User: The target is a DUF1896 domain-containing protein: MKSTEKKELSHFRLKLETYLNEHFPEMSGNNPFITARSDEALTAYCDAVAQGFSHPEAESMASEVLYQGLHFSRYDTLVSVLEREFEQELPSPLPERLAPILLKNKAIQSVFAKYDLTDDFEASPEYEHLYTELTGTIVLLIESNHLPTIGGGNDTV

The starting binder is a nanobody, numbered sequentially along its chain: EVQLVESGGGLVQPGRSLTLSCAASGFTFSTSTDGWYRQAPGKQRELVAAIHRRTASNADSVKGRFTISRDNAKNSIYLQMNSLRPEDTALYYCAKFDFSAELYNVLTHKKYWGQGTQVTVSS

Backbone model:
Amino acid sequence: MKSTEKKELSHFRLKLETYLNEHFPEMSGNNPFITARSDEALTAYCDAVAQGFSHPEAESMASEVLYQGLHFSRYDTLVSVLEREFEQELPSPLPERLAPILLKNKAIQSVFAKYDLTDDFEASPEYEHLYTELTGTIVLLIESNHLPTIGGGNDTV
Amino acid sequence: EVQLVESGGGLVQPGRSLTLSCAASGFTFSTSTDGWYRQAPGKQRELVAAIHRRTASNADSVKGRFTISRDNAKNSIYLQMNSLRPEDTALYYCAKFDFSAELYNVLTHKKYWGQGTQVTVSS
Repeated sequence: MKSTEKKELSHFRLKLETYLNEHFPEMSGNNPFITARSDEALTAYCDAVAQGFSHPEAESMASEVLYQGLHFSRYDTLVSVLEREFEQELPSPLPERLAPILLKNKAIQSVFAKYDLTDDFEASPEYEHLYTELTGTIVLLIESNHLPTIGGGNDTV
Repeated sequence: EVQLVESGGGLVQPGRSLTLSCAASGFTFSTSTDGWYRQAPGKQRELVAAIHRRTASNADSVKGRFTISRDNAKNSIYLQMNSLRPEDTALYYCAKFDFSAELYNVLTHKKYWGQGTQVTVSS
């Protein structure tokens, strides 16, 4: 592998790792996926340069490959629900801390599983149904005390 | 002091409807989550429905039959119960659930309970 290609592969790998840590924390340790997708982006970059595209154009084309299928984030959606619907109860950074816990929750997973979460899903009419159902599920989880709590505030009579 | 008083229970035939009411005092509703619970003899208390701001949700066991609502001007919480079944027989409680984050990002809460209103569904 040429020295230039090693630099570009490291660049795409770092971009993808940063993106997953921020938007797809459930995937951040998936090294087989990260390696395969970074290689695909490098191939797209090199092919674009060989076809005579400028380096900025090649970078943009490679980035489209790099992020394919990663434009709808379940994590970001949960953070949005917590920030908007529980604004007064859950100040920053609690939405970001609770969302990973919710990603592992079976009721929340079941809600997401009802939908085909494509890259354009947020623009679809079904997004509003998902958002509302997530909000209602979170309300039930909080009220039934199925989220972690401390201080023994659970079920006083 | 926060007080919750349920009313509207009674004896009804299967398939009929009831509306339960819960009057709250000593409390502001704008930031709380409210719920209806029930407890049948020999069973644990279970959540039936909850409402937070404008979002209402039901437990699966009553989905499609019960509807929780809230009137902030009257400080009241309601449970509309339709198509009642014998298995809905229970003591029904309203609850107010006040939760917030504290220092060190710990989620804490206080739950307030009413005395309950009996619903009996029997032919």

All structures and binding effects here are computed predictions, not measurements.

The first variant carries F99N, N105P and K111G in CDR3. The binder's Phe99 rests on target Glu89 and Ile142, Asn105 meets target Leu94 and Arg97, and Lys111 hydrogen-bonds to the target's Glu143 backbone. Better, worse or a tie?

Advisor: Worse, by prediction, with no reliable pose. Losing an aromatic ring and a hydrogen bond may hurt, as may proline's constraint on the loop, but the effects cannot be separated.

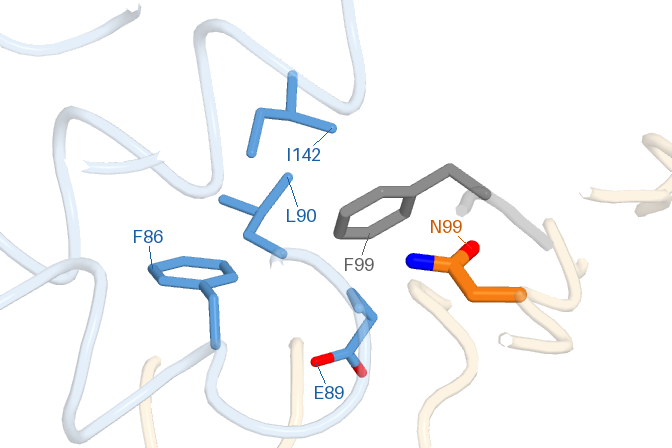
F99N is shown beside target Phe86, Glu89 and Ile142, with the old side chain gray, the new one orange and target residues blue. Dashes in these pictures mark polar contacts in a single prediction; the discussion ignores those that don't recur across predictions.

User: In CDR3, Ser100 grazes target Glu89 and His109 lies against target Gly153. What happens with S100T and H109L?

Advisor: Predicted binding deteriorates. The variant cannot be placed confidently, so its contacts offer no explanation.

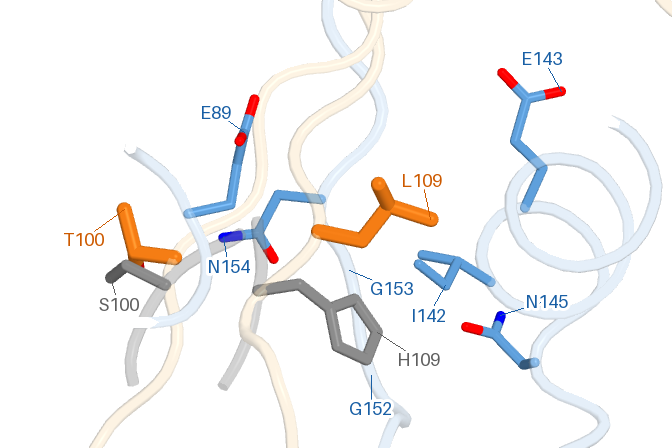
H109L and S100T are shown with target Glu89, Glu143 and Gly153.

User: Take S100W, A101R and N105D. Ala101 makes a backbone-to-backbone hydrogen bond with target Glu89 and touches target Pro91 and Leu94. Gain, loss or no change?

Advisor: A predicted loss, with the pose unresolved. Tryptophan and arginine may be too bulky where small residues approach the target.

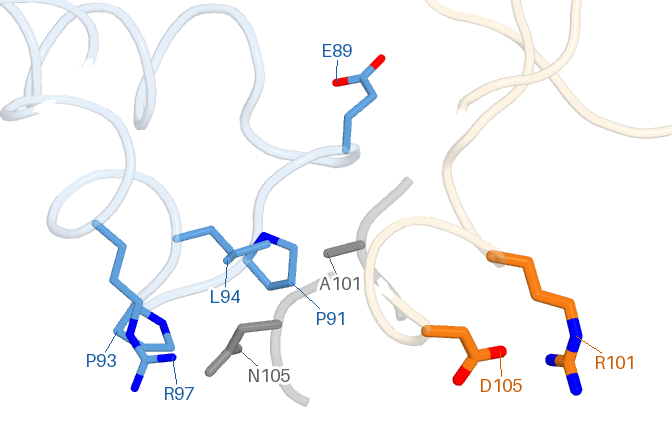
A101R and N105D are shown with target Glu89, Leu94 and Arg97.

User: Thr33 in CDR1 contacts target Glu143, as the binder's Lys111 does. Would T33R with K111Y make the complex more or less stable?

Advisor: Less stable in the prediction, and no clear pose emerges. Arginine could complement the glutamate's charge, but may not fit in threonine's space.

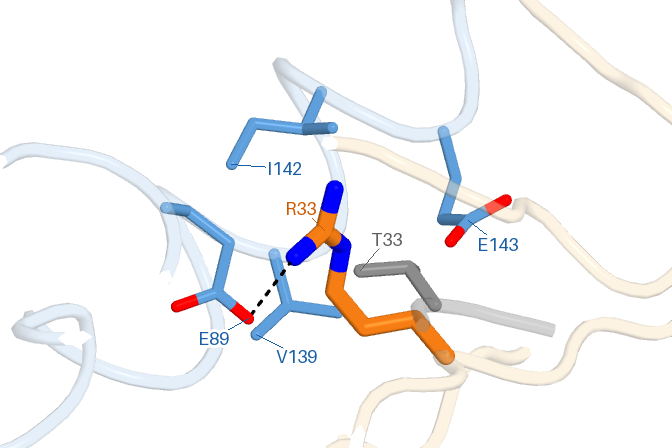
T33R is shown with target Glu89, Val139 and Glu143.

User: In CDR2, Arg54 has no steady target contact and Asn58 brushes target Leu140. Do R54S and N58V weaken or strengthen binding?

Advisor: Neither; computed binding is about steady. Ser54 and Val58 stay similarly peripheral, which probably explains it, although binder Asn105 loses contact with target Arg97. The starting design remains the running best.

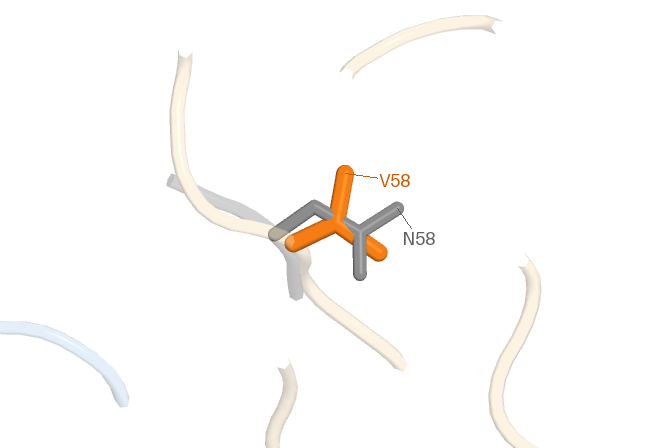
N58V is shown with no target residue close enough to draw.

User: Arg53 in CDR2 skims target Arg84, Glu85 and Glu87. Where does R53G, paired with K111D at the lysine bonding to target Glu143, stand against the running best?

Advisor: Behind it in predicted binding, without a dependable pose. Both mutations remove positive charge near target glutamates, and the aspartate may add repulsion.

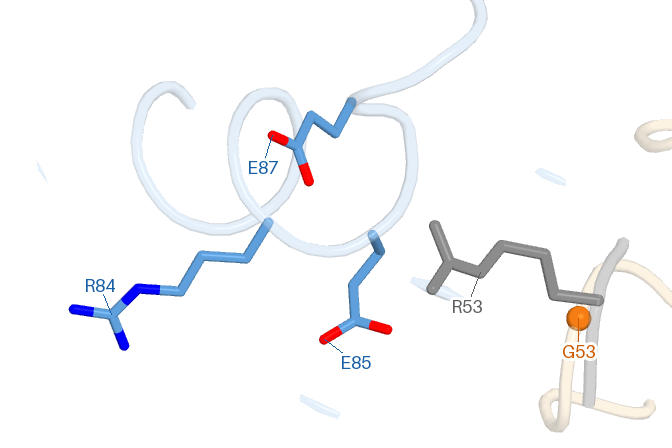
R53G is shown with target Arg84, Glu85 and Glu87.

User: His52 in CDR2 hydrogen-bonds to the target's Glu85 backbone and sits against its Phe86, Glu89 and Val139. Is H52K with H109L better, worse or a tie?

Advisor: The prediction is worse, and the placement is uncertain. A flexible lysine may fail to reproduce the ring's combination of packing and hydrogen bonding.

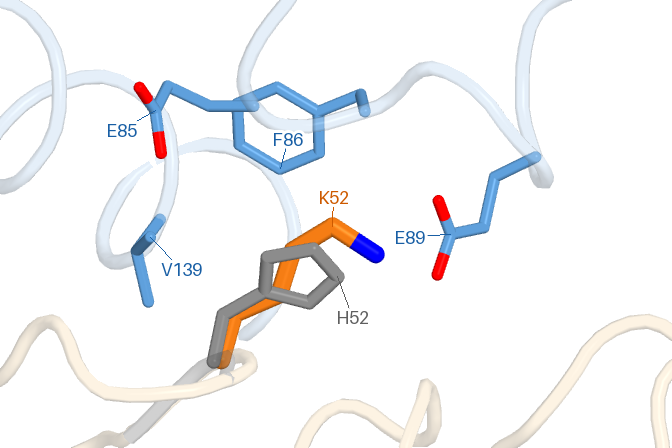
H52K is shown with target Glu85, Phe86, Glu89 and Val139.

User: What happens with G35K, F99W and K110T? Gly35 in CDR1 hydrogen-bonds through its backbone to target Glu143. In CDR3, Phe99 meets target Glu89 and Ile142, while Lys110 just reaches target Thr156.

Advisor: Binding is expected to deteriorate. There is no trustworthy pose, but crowding from the larger side chains at binder positions 35 and 99 is plausible.

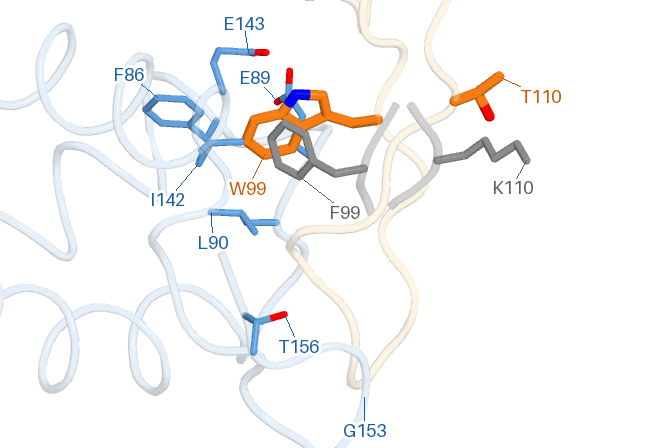
F99W and K110T are shown with target Glu89, Ile142 and Thr156.

User: In CDR3, Glu102 has no steady partner, Asn105 touches target Leu94 and Arg97, and His109 touches target Gly153. Gain, loss or no change from E102S, N105L and H109L?

Advisor: A large predicted gain, making this the running best. Leu105 keeps the asparagine's partners and adds target Leu98 and Ile150. Leu109 now rests on target Glu143, and Ser102 grazes target Leu94. Elsewhere, binder Leu103 gains a backbone hydrogen bond to target Arg97, while framework Tyr37 loses its bond to the target's Glu143 backbone.

Leucine probably suits the largely nonpolar patch around binder position 105 better than asparagine does. Still, no mutation is isolated, and H109L also appears in losing variants.

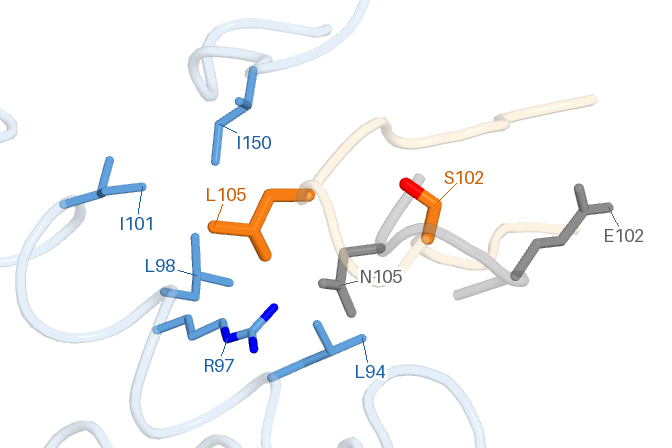
N105L and E102S are shown with target Leu94, Arg97, Leu98 and Ile150.

User: On that design, consider T33N, F99V and L105Y. Thr33 lightly touches target Glu89 and Val139, Phe99 contacts target Phe86, Glu89 and Ile142, and Leu105 occupies the patch just described. More or less stable?

Advisor: Far less stable, as modelled, with no settled pose. Valine may underfill the phenylalanine's site, while tyrosine may be too large or polar for the leucine's.

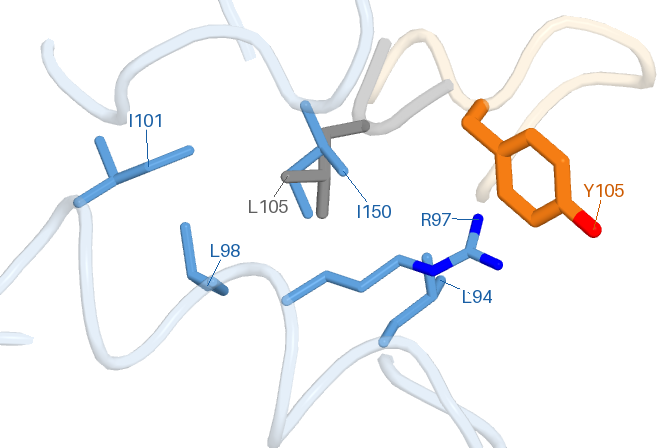
L105Y is shown with target Leu94, Leu98, Ile101 and Ile150.

User: Leu107 in CDR3 leans on target Leu147. Does L107F weaken or strengthen binding?

Advisor: It strengthens predicted binding and joins the running best. Phe107 keeps target Leu147 and reaches target Leu90 and Ile142, suggesting that the ring fills a hydrophobic hollow more completely. Binder Leu103 also gains contact with target Pro93, and binder Tyr104 forms a backbone-to-backbone hydrogen bond with target Ile150.

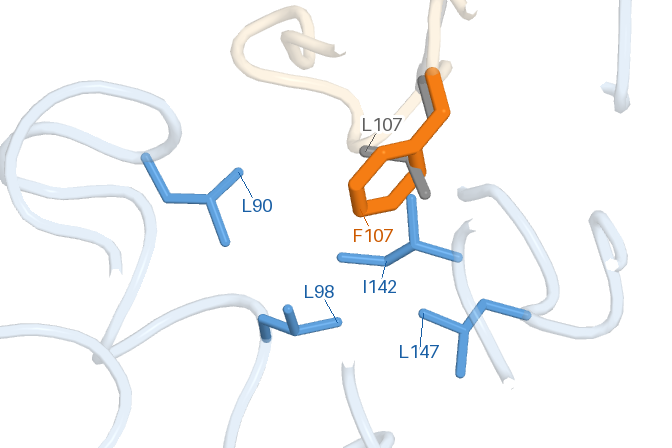
L107F is shown with target Leu90, Ile142 and Leu147.

User: Phe97 in CDR3 now contacts target Val139 and Glu143, and Leu105 contacts target Arg97, Leu98, Ile101 and Ile150. Where does F97N with L105Y stand?

Advisor: Far behind the running best in the prediction, and lacking a credible pose. L105Y is shared with the other steep loss, which suggests that tyrosine fits poorly, though it is accompanied by other mutations each time.

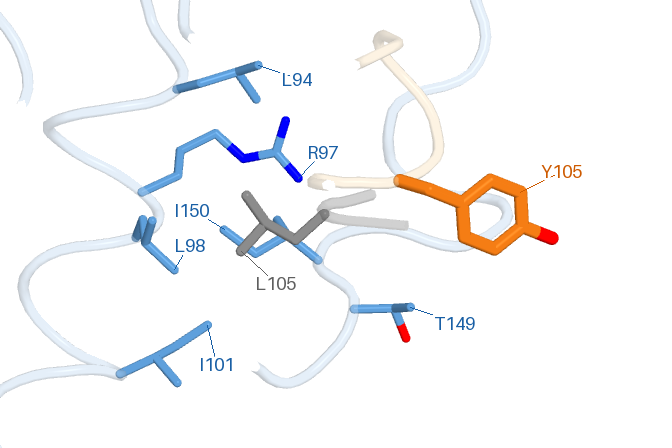
L105Y is shown with target Arg97, Leu98, Ile101 and Ile150.

User: Binder Tyr104 packs against target Ile150 alongside their backbone bond, and Lys111 now touches target Glu143 and forms a salt bridge with it. Is Y104D with K111Y better, worse or a tie?

Advisor: A predicted tie, so neither is kept. Asp104 loses the packing but retains the backbone bond, while Tyr111 hydrogen-bonds to the side chain and backbone of target Glu143. These bonds may compensate for the salt bridge. The tie also casts suspicion on T33R in the earlier pairing with K111Y, although the background differs.

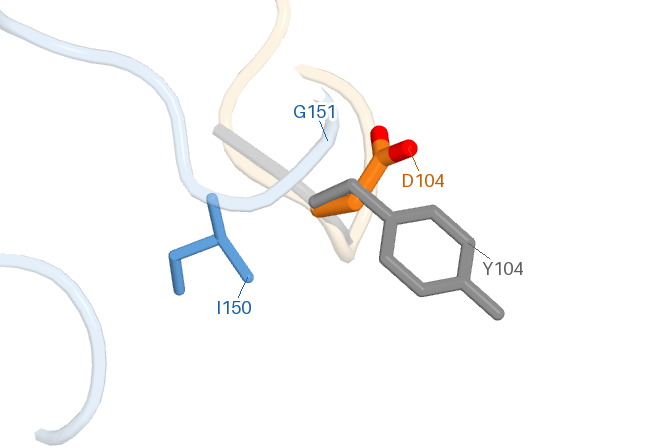
Y104D is shown with target Ile150 and Gly151.

User: Thr55 in CDR2 sits against Thr132 and Thr135 on a target helix. What happens with T55R?

Advisor: Computed binding deteriorates, so threonine stays. Arg55 keeps both partners, hydrogen-bonds to target Thr132, touches target Tyr131 and forms salt bridges with target Glu85 and Glu128. Elsewhere, target Leu140 trades contact with binder Ser57 for binder Leu47, and binder Lys63 comes near target Lys114. That repulsion, plus the cost of immobilizing and desolvating arginine, may outweigh the added bonds.

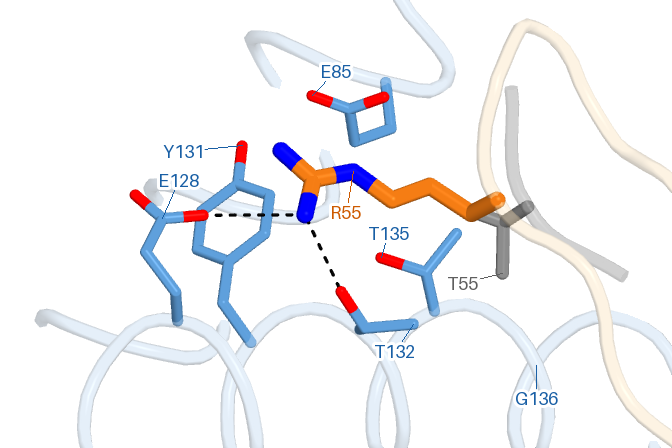
T55R is shown with target Glu85, Glu128, Tyr131 and Thr132.

User: Asp34 in CDR1 has no steady target contact, and binder Phe97 rests on target Val139 and Glu143. Gain, loss or no change from D34M and F97I?

Advisor: A predicted gain, and both are carried forward. Met34 has no steady contact either, Ile97 only brushes target Glu143, and binder Arg53 stops packing against target Glu85. The contacts do not explain the improvement; better packing within the nanobody is one possibility.

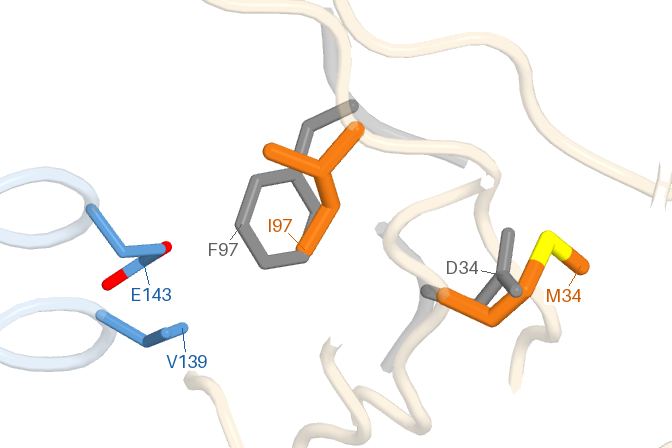
F97I and D34M are shown with target Val139 and Glu143.

User: Which design is best overall?

Advisor: The one carrying D34M, F97I, E102S, N105L, L107F and H109L. It ranks far above the start in predicted binding, with a confidently modelled interface.

Its sequence is: EVQLVESGGGLVQPGRSLTLSCAASGFTFSTSTMGWYRQAPGKQRELVAAIHRRTASNADSVKGRFTISRDNAKNSIYLQMNSLRPEDTALYYCAKIDFSASLYLVFTLKKYWGQGTQVTVSS

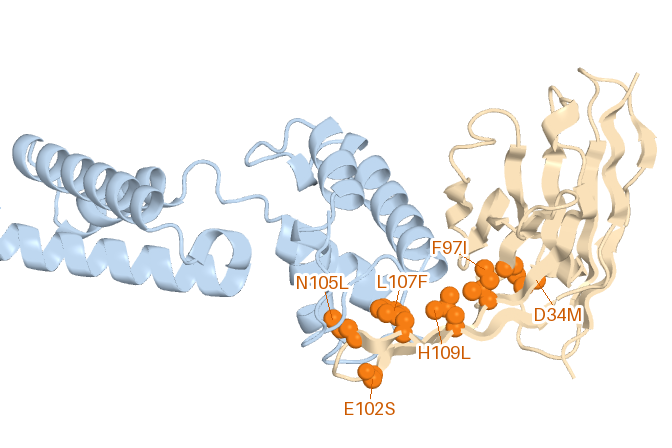
The final complex is shown with the target pale blue, the binder pale orange and side chains that differ from the start as orange spheres.

User: What does this target want from a binder?

Advisor: The predictions favor well-sized hydrophobic side chains in CDR3: Leu105 against target Leu98, Ile101 and Ile150, Phe107 against target Leu90, Ile142 and Leu147, and Phe99 against target Phe86 and Ile142. Of these, only Phe107 is supported by a single mutation.

They also favor polar partners for target Glu143, supplied by binder Tyr37 and Lys111, with tyrosine apparently tolerated at 111. In CDR2, His52 and Arg53 bond to the target's Glu85 backbone, and Arg53 pairs with target Glu89. Binder positions 103 and 104 contribute backbone hydrogen bonds.

The predictions argue against arginine at binder position 55, despite its salt bridges. More tentatively, since these mutations come in groups, they disfavor tyrosine at 105, aspartate or glycine at 111, and the replacements tried for His52 and Phe99.